A single tyrosine, the only aromatic residue in the site, stood on a helix among charged side chains and a leucine. The target was a helix-turn-helix protein from Eubacteriales, and the binder was a nanobody. All structures and outcomes here were computational predictions, untested by experiment.

Target: MTREEKAKKLAKLLEYERLKRGMTQQEFSELLGIPRSSVTSYLLGNTLPGAKKIKIISQKLNLDIPKLLIE

Starting binder: QVQLVESGGGLVQPGGSLRLSCAASGFLSDFTSVGWYRQAPGKQRELVARFTRTGLKYYADSVKGRFTISGDNAKNTVYLQMNSLKPEDTAVYYCNAEDVGPGGSGEEYLYWGQGTQVTVSS

Predicted starting complex, target first:
Amino acid sequence: MTREEKAKKLAKLLEYERLKRGMTQQEFSELLGIPRSSVTSYLLGNTLPGAKKIKIISQKLNLDIPKLLIE
Amino acid sequence: QVQLVESGGGLVQPGGSLRLSCAASGFLSDFTSVGWYRQAPGKQRELVARFTRTGLKYYADSVKGRFTISGDNAKNTVYLQMNSLKPEDTAVYYCNAEDVGPGGSGEEYLYWGQGTQVTVSS
């Protein structure tokens, strides 16, 4: 799976989790503890967070994001 | 500023269908997502369906399998096809759009339509 394909897959996963929680992008960024502009870039599929940020996001959402990206 | 105009609401019998439209005054592709909320008398507004720029279509559990969201970029319009309608679907339905400016760098703006009434009664 290419980096671009991972970024698009993560974007859909994060958007699903945001919408399930009924959150704006700003509220979602506050949940994750990541600047809103960075989270927006992830939600658009434009950038892929590094491994450290993926771990933080996994912990905040209580999901195994590395495993979900493989499926 | 962006204006959203809903249409297609009305009175329908249980089991019937309606198609809601939301026409945007700007380009539909400029939004990060567009979708539908509803609010029934005495209840809080709830998300019904949302269509994101990345192609995700999200549905509330109460409408999955009955409602379908779609978009037409050429007409700057988002649709909600509502099938197998129930009395519990009675509400004012609001179109909503998310805009974060060019490349996502701007402030997050949420635009709301004025709503269209859907009534499902026997």
């Amino acid at each position: 799976m290419t980096r671009e394909e991972k970024a698009k897959k993560l974007a859909k996963l994060l958007e699903y989790e945001r919408l399930k929680r009924g959150m704006t992008q700003q509220e979602f960024s506050e949940l994750l503890g990541i600047p809103r502009s960075s989270v927006t870039s992830y939600l658009l599929g434009n950038t892929l967070p590094g491994a450290k940020k993926i771990k933080i996001i996994s912990q905040k959402l209580n999901l195994d994001i590395p495993k979900l990206l493989i499926e | 500023q962006v204006q959203l105009v809903e249409s297609g609401g009305g009175l329908v019998q249980p089991g019937g269908s309606l198609r809601l439209s939301c026409a945007a005054s700007g380009f539909l592709s400029d939004f990060t997502s567009v979708g539908w909320y509803r609010q029934a008398p005495g209840k809080q507004r709830e998300l019904v369906a949302r269509f994101t720029r990345t192609g995700l279509k999200y549905y509330a559990d109460s409408v999955k399998g009955r409602f379908t969201i779609s978009g037409d970029n050429a007409k700057n319009t988002v649709y909600l096809q509502m099938n197998s309608l129930k009395p519990e679907d009675t509400a004012v339905y609001y179109c909503n759009a998310e805009d974060v400016g060019p490349g996502g760098s701007g402030e997050e703006y949420l635009y709301w339509g004025q709503g269209t009434q859907v009534t499902v009664s026997s």

Numbering is sequential along each chain and follows no antibody scheme. At the start, the binder's CDR2 lay against the helix bearing target Tyr16, while CDR3 reached target Arg18, Gln25 and Arg36.

## Candidate 1

The mutations p.Thr52Ser + p.Thr54Leu replaced CDR2 threonines that rested on target Glu15 and Leu44, respectively. The variant was predicted to be affinity-lowering. No reliable pose emerged, so the cause remained unclear.

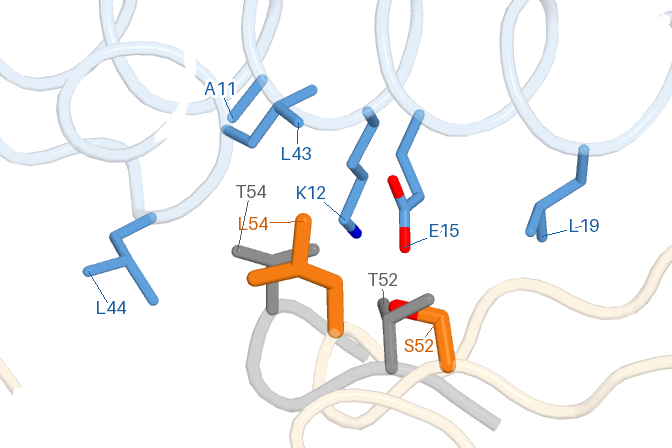
p.Thr52Ser + p.Thr54Leu near target Glu15 and Leu44, with old side chains gray, new ones orange and target residues blue. Dashes in these pictures mark polar contacts in a single prediction; the text goes by what most predictions agree on, which may be fewer bonds.

## Candidate 2

In p.Arg53Phe + p.Leu56Phe, the arginine had touched target Leu44, and the leucine target Glu15 and Tyr16. With both applied, predicted binding fell sharply. The binder could not be placed confidently; two rigid rings may have crowded CDR2.

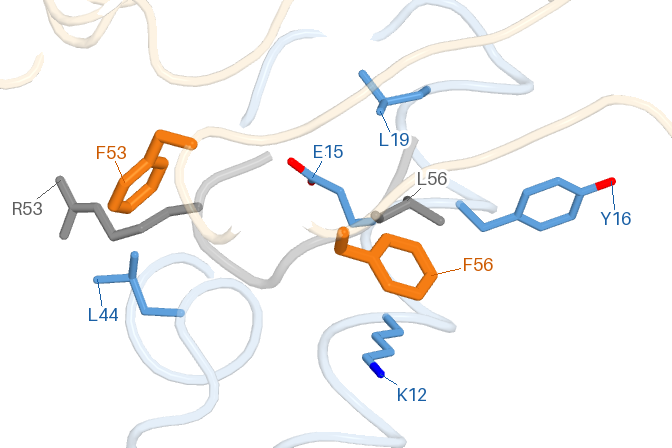
p.Arg53Phe + p.Leu56Phe with target Glu15, Tyr16 and Leu44.

## Candidate 3

The set p.Arg53Ser + p.Ser105Gly + p.Glu107Arg + p.Leu110Thr changed the same arginine, plus CDR3 residues grazing target Arg36 (Ser105, Glu107) and Thr24 (Leu110). Compared with the best design so far, it was predicted to reduce affinity greatly. The pose was uncertain, though losing binder Arg53 was common to this candidate and the previous one.

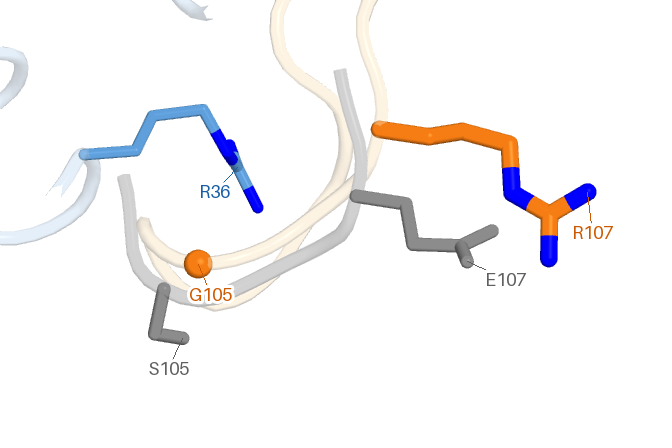
p.Ser105Gly + p.Glu107Arg beside target Arg36.

## Candidate 4

Before p.Thr32Lys + p.Arg50Trp, CDR1's Thr32 hydrogen-bonded to target Gln25 and touched Leu44, while CDR2's Arg50 leaned on target Leu19. In the model, the pair left the binder much worse at binding. No dependable pose formed, perhaps because both replacements were bulkier.

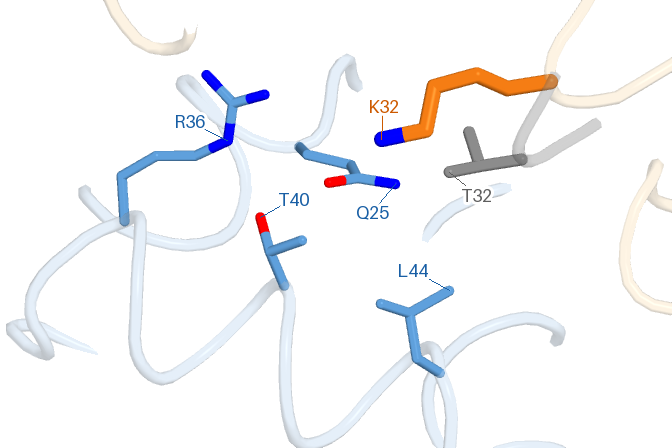
p.Thr32Lys with target Gln25 and Leu44.

## Candidate 5

The mutations p.Asp30Ser + p.Leu56Ile + p.Glu107Arg + p.Leu110Asn combined a noncontacting CDR1 position with residues meeting target Glu15 and Tyr16 (Leu56), Arg36 (Glu107) and Thr24 (Leu110). The variant was computed to be roughly affinity-preserving and was not kept. The pose shifted, putting Ile56 on target Lys12. Framework Leu47 gained target Tyr16 and Lys20, and framework Tyr37 bonded to the target's Leu19 backbone, possibly offsetting contacts lost by binder Thr32 and Thr52.

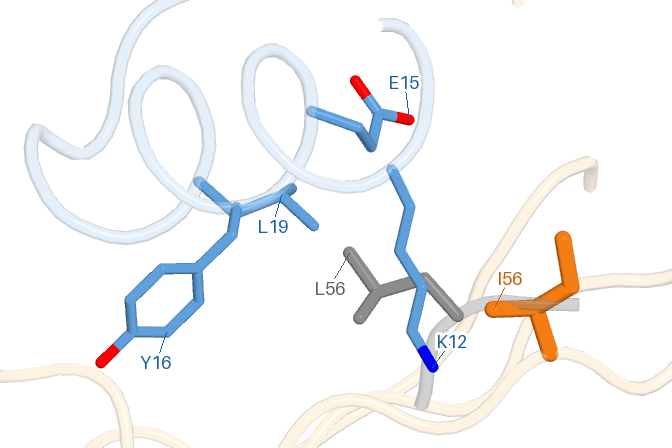
p.Leu56Ile among target Lys12, Glu15, Tyr16 and Leu19.

## Candidate 6

In p.Thr32Ser + p.Tyr58Phe + p.Glu107Gly + p.Leu110Val, CDR2's Tyr58 had covered target Tyr16, Leu19 and Lys20; the other three retained their starting contacts. Once these were applied, modelled binding dropped steeply. Without a credible pose, the missing tyrosine hydroxyl was only one suspect.

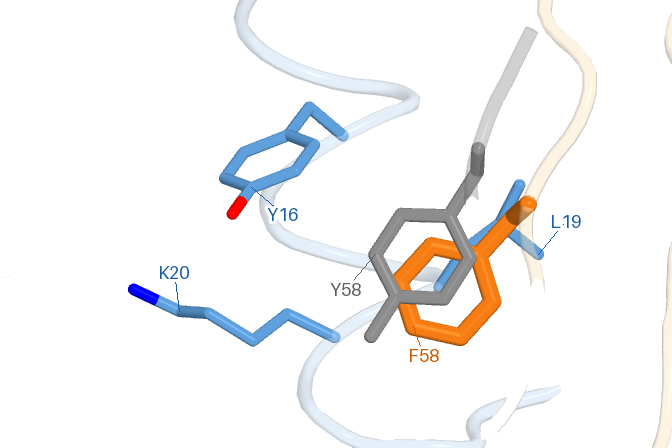
p.Tyr58Phe against target Tyr16, Leu19 and Lys20.

## Candidate 7

The pair p.Thr54Leu + p.Leu110Arg replaced residues resting on target Leu44 and brushing target Thr24. It was predicted to enhance affinity and became the best design so far. Leu54 reached target Lys12, whose long hydrocarbon stem can accommodate a leucine, while Arg110 still only brushed target Thr24. Three hydrogen bonds disappeared elsewhere, so the contacts explained the gain poorly.

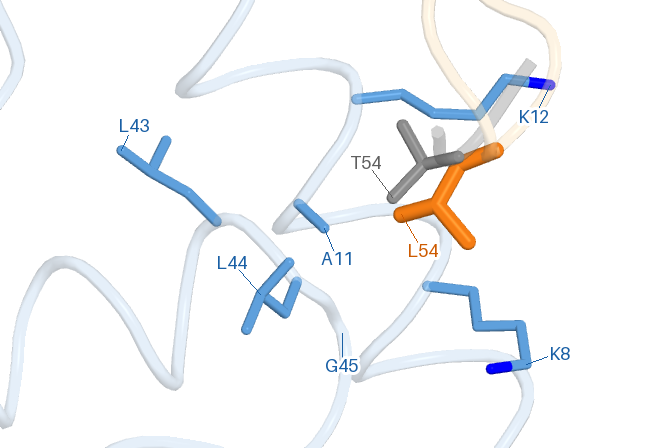
p.Thr54Leu near target Lys12 and Leu44.

## Candidate 8

Next, p.Thr32Ser + p.Leu54Thr + p.Glu107Gly + p.Arg110Ile altered residues touching target Leu44, Lys12, Arg36 and Thr24, respectively, the last two lightly. In the model, binding appeared neither better nor worse, and the design stayed unchanged. Thr54 returned to target Leu44, Ile110 settled on target Thr24, and two CDR3 hydrogen bonds reappeared, perhaps balancing the lost lysine contact.

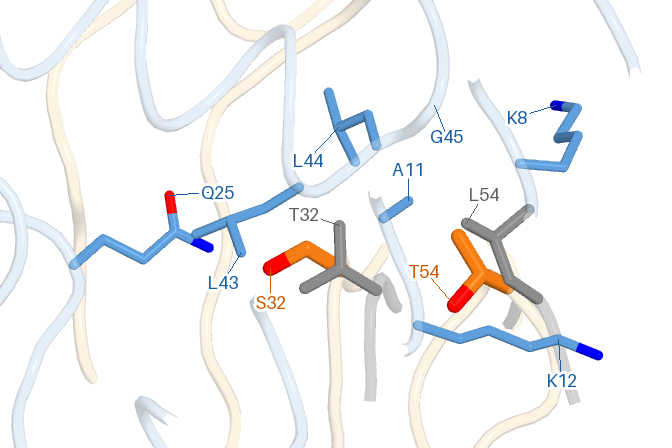
p.Leu54Thr + p.Thr32Ser with target Lys12, Gln25 and Leu44.

## Candidate 9

The CDR2 mutations p.Thr52Val + p.Gly55Arg changed residues lying against target Glu15 and just reaching target Lys12. The variant was predicted to be strongly affinity-lowering. In a shifted pose, Val52 made only glancing contacts, Arg55 found no steady partner, and binder Leu56 left target Glu15 and Tyr16. Valine lacks a hydroxyl to offer glutamate, and losing glycine may have strained the turn.

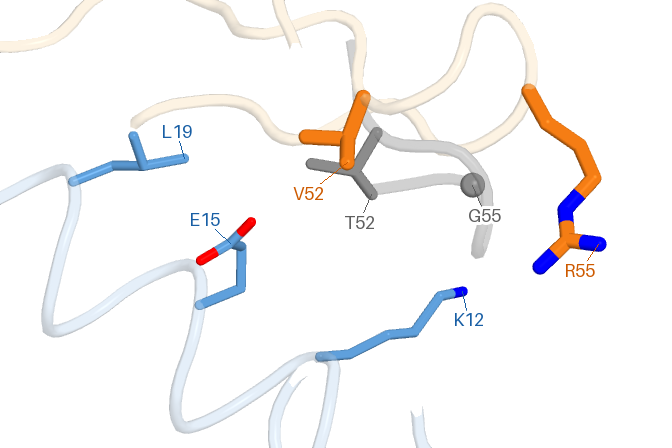
p.Thr52Val + p.Gly55Arg near target Lys12, Glu15 and Leu19.

## Candidate 10

In p.Leu54Glu + p.Leu56Ile + p.Gly101Ser + p.Pro102Leu, Leu54 had touched target Lys12 and Leu56 target Glu15 and Tyr16; neither CDR3 residue had a steady contact. With these applied, predicted binding went down. The binder shifted much as in candidate 5: Ile56 moved to target Lys12, Glu54 had no stable partner, and Tyr58 lost target Lys20. The new CDR3 side chains merely skimmed the surface, apparently too little to compensate.

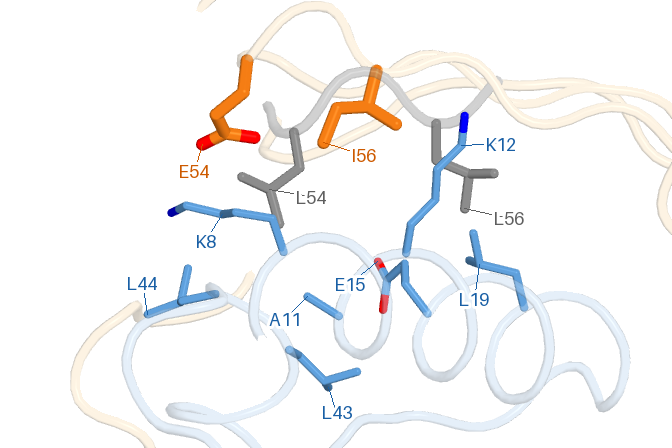
p.Leu56Ile + p.Leu54Glu near target Lys12, Glu15 and Leu44.

## Candidate 11

The pair p.Gly55Glu + p.Tyr58Ile replaced the glycine near target Lys12 and the ring spanning target Tyr16, Leu19 and Lys20. Against the best design so far, it was predicted to reduce affinity markedly. Ile58 slid onto target Lys12, Glu15 and Tyr16, binder Leu56 lost its hold, and Glu55 made no lasting contact. Either the lost ring or the lost glycine could have displaced the loop.

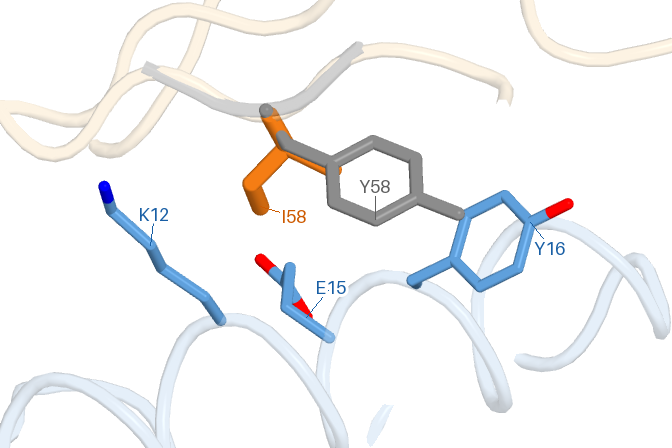
p.Tyr58Ile with target Lys12, Glu15 and Tyr16, the old binder laid onto the new pose.

## Candidate 12

The set p.Phe31Ile + p.Leu54Glu + p.Leu56Val + p.Arg110Leu changed a noncontacting CDR1 residue, the two leucines on the target's Lys12 to Tyr16 stretch, and the arginine near target Thr24. The modelled binder appeared far worse at binding. The pose moved, and neither Glu54 nor Val56 held the target. Leu110 rested on target Thr24 and CDR3 gained hydrogen bonds, which seemingly could not replace the CDR2 packing.

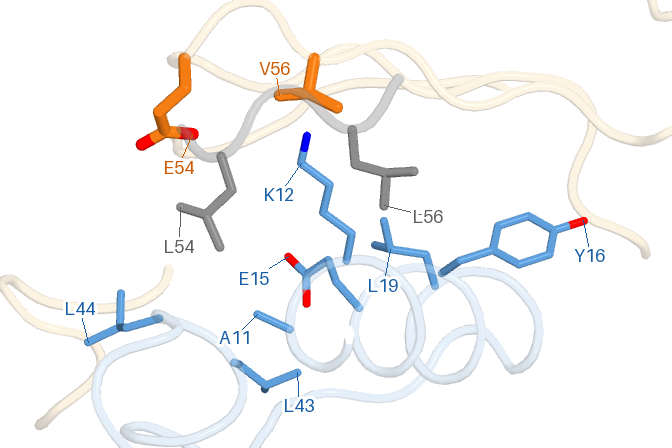
p.Leu56Val + p.Leu54Glu near target Lys12, Glu15 and Tyr16.

## Candidate 13

With p.Tyr58Glu + p.Gly106Tyr, the ring on target Tyr16, Leu19 and Lys20 was exchanged, along with a CDR3 glycine whose backbone bonded to target Arg36. The variant was computed to be severely affinity-lowering. No trustworthy pose resulted. A carboxylate would poorly cover that hydrophobic patch, and tyrosine might distort the glycine-rich loop.

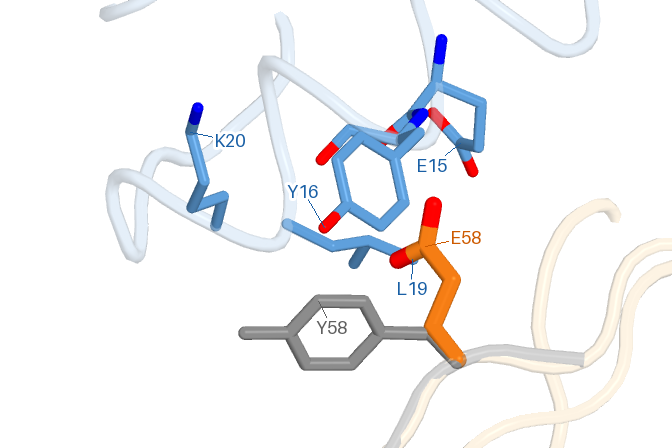
p.Tyr58Glu laid onto the earlier design's pose, with target Tyr16, Leu19 and Lys20.

## Candidate 14

The mutations p.Leu54Ile + p.Leu56His again changed the residues on target Lys12 and on target Glu15 and Tyr16. When they were applied, predicted binding declined. The pose shifted, with His56 on target Lys12, Ile54 lacking steady contact and Tyr58 off target Lys20. This resembled the Ile56 poses, suggesting that side-chain shape here influenced how the binder sat.

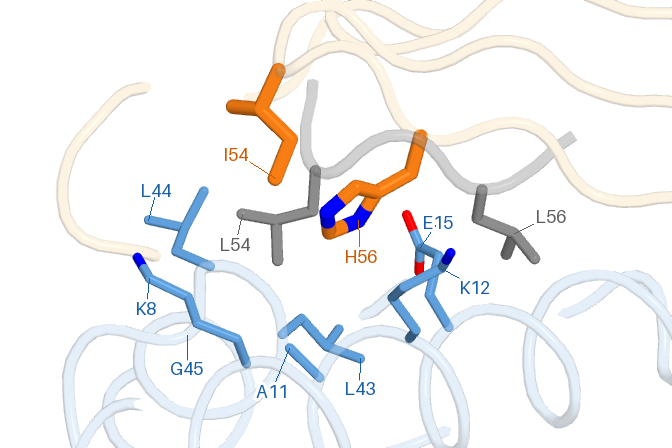
p.Leu56His + p.Leu54Ile near target Lys12, Glu15 and Leu44.

## Candidate 15

The pair p.Thr52Ser + p.Leu56Val shortened two residues touching target Glu15, the second also touching target Tyr16. It was predicted to enhance affinity and became the best design so far. In an adjusted pose, Ser52 hydrogen-bonded to target Glu15 and reached Leu19, while Val56 met target Lys12, Glu15, Tyr16 and Leu19. Binder Glu108 gained hydrogen bonds to target Thr24 and the Gln26 backbone, and binder Glu98 was no longer close to the like-charged target Glu15.

Smaller side chains probably let the helix nestle closer. Each mutation had appeared in a poorer candidate (1 and 12), so the benefit seemed to depend on context.

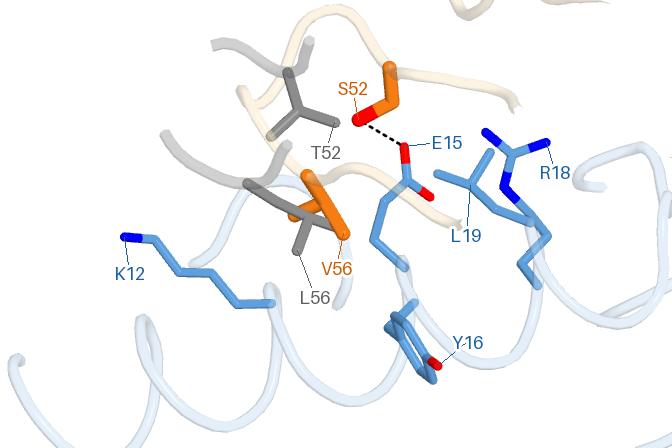
p.Leu56Val + p.Thr52Ser against target Lys12, Glu15, Tyr16 and Leu19.

## Candidate 16

In p.Leu28Ile + p.Leu54Glu + p.Pro102Leu + p.Gly103Arg, only Leu54 had steady contacts, now with target Glu15 and Leu43. In the model, the set left the binder better at binding, and it was carried forward. Glu54 only grazed target Glu15, Leu43 and Leu44, and the other three still had no steady partners. The contacts did not explain the improvement.

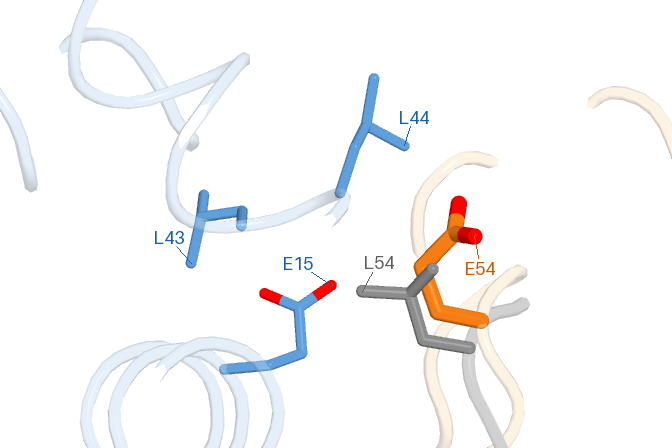
p.Leu54Glu beside target Glu15, Leu43 and Leu44.

## Candidate 17

The pair p.Phe31Ile + p.Glu54Leu changed the noncontacting CDR1 phenylalanine and that lightly touching glutamate. The variant was predicted to be strongly affinity-lowering. Leu54 rested on target Ala11 and Glu15, but binder Ser52 and Val56 both lost target Leu19. Because p.Phe31Ile also featured in candidate 12, the phenylalanine may have supported the loops, though it was never changed alone.

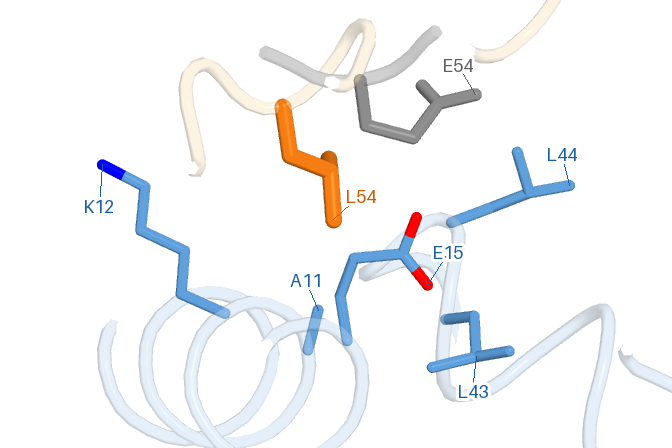
p.Glu54Leu near target Ala11 and Glu15.

## The resulting design

Candidate 16 was the overall best, with far better predicted binding than the start and a moderately confident interface. It carried p.Leu28Ile + p.Thr52Ser + p.Thr54Glu + p.Leu56Val + p.Pro102Leu + p.Gly103Arg + p.Leu110Arg.

Final binder: QVQLVESGGGLVQPGGSLRLSCAASGFISDFTSVGWYRQAPGKQRELVARFSREGVKYYADSVKGRFTISGDNAKNTVYLQMNSLKPEDTAVYYCNAEDVGLRGSGEEYRYWGQGTQVTVSS

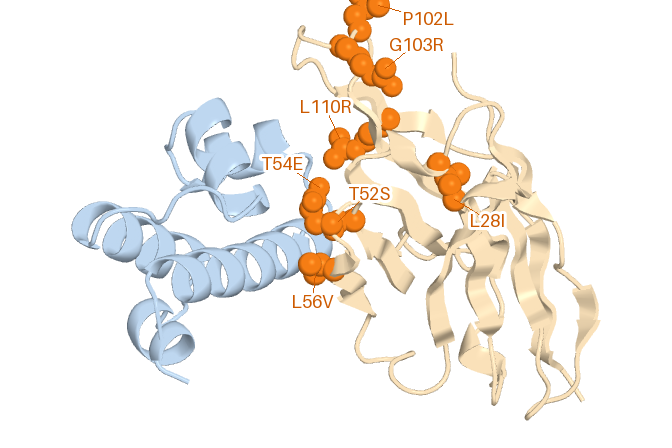
The final complex, with the target pale blue, the binder pale orange and side chains differing from the start as orange spheres.

## What the target wanted

Along the target's Lys12 to Lys20 helix, the predictions favored compact side chains, Ser52 and Val56 together, with binder Arg50 on target Leu19 and binder Tyr58 on target Tyr16 and Lys20. Framework Leu47 also covered that lysine.

In CDR3, they favored complementary charges. Binder Glu98 paired with target Arg18, Glu108 with target Arg36, and Arg110 with target Glu27. Hydrogen bonds joined binder Gly106 to target Arg36, Glu108 to target Thr24 and the Gln25 and Gln26 backbone, and Arg110 to the target's Gly22 backbone.

The predictions disfavored candidates that put rings at binder positions 53 or 56, enlarged position 32, or replaced Phe31, Arg50, Arg53, Gly55, Tyr58 or Gly106. Position 54 showed no consistent preference. Every candidate combined mutations, so these preferences described combinations and did not establish any single residue's effect.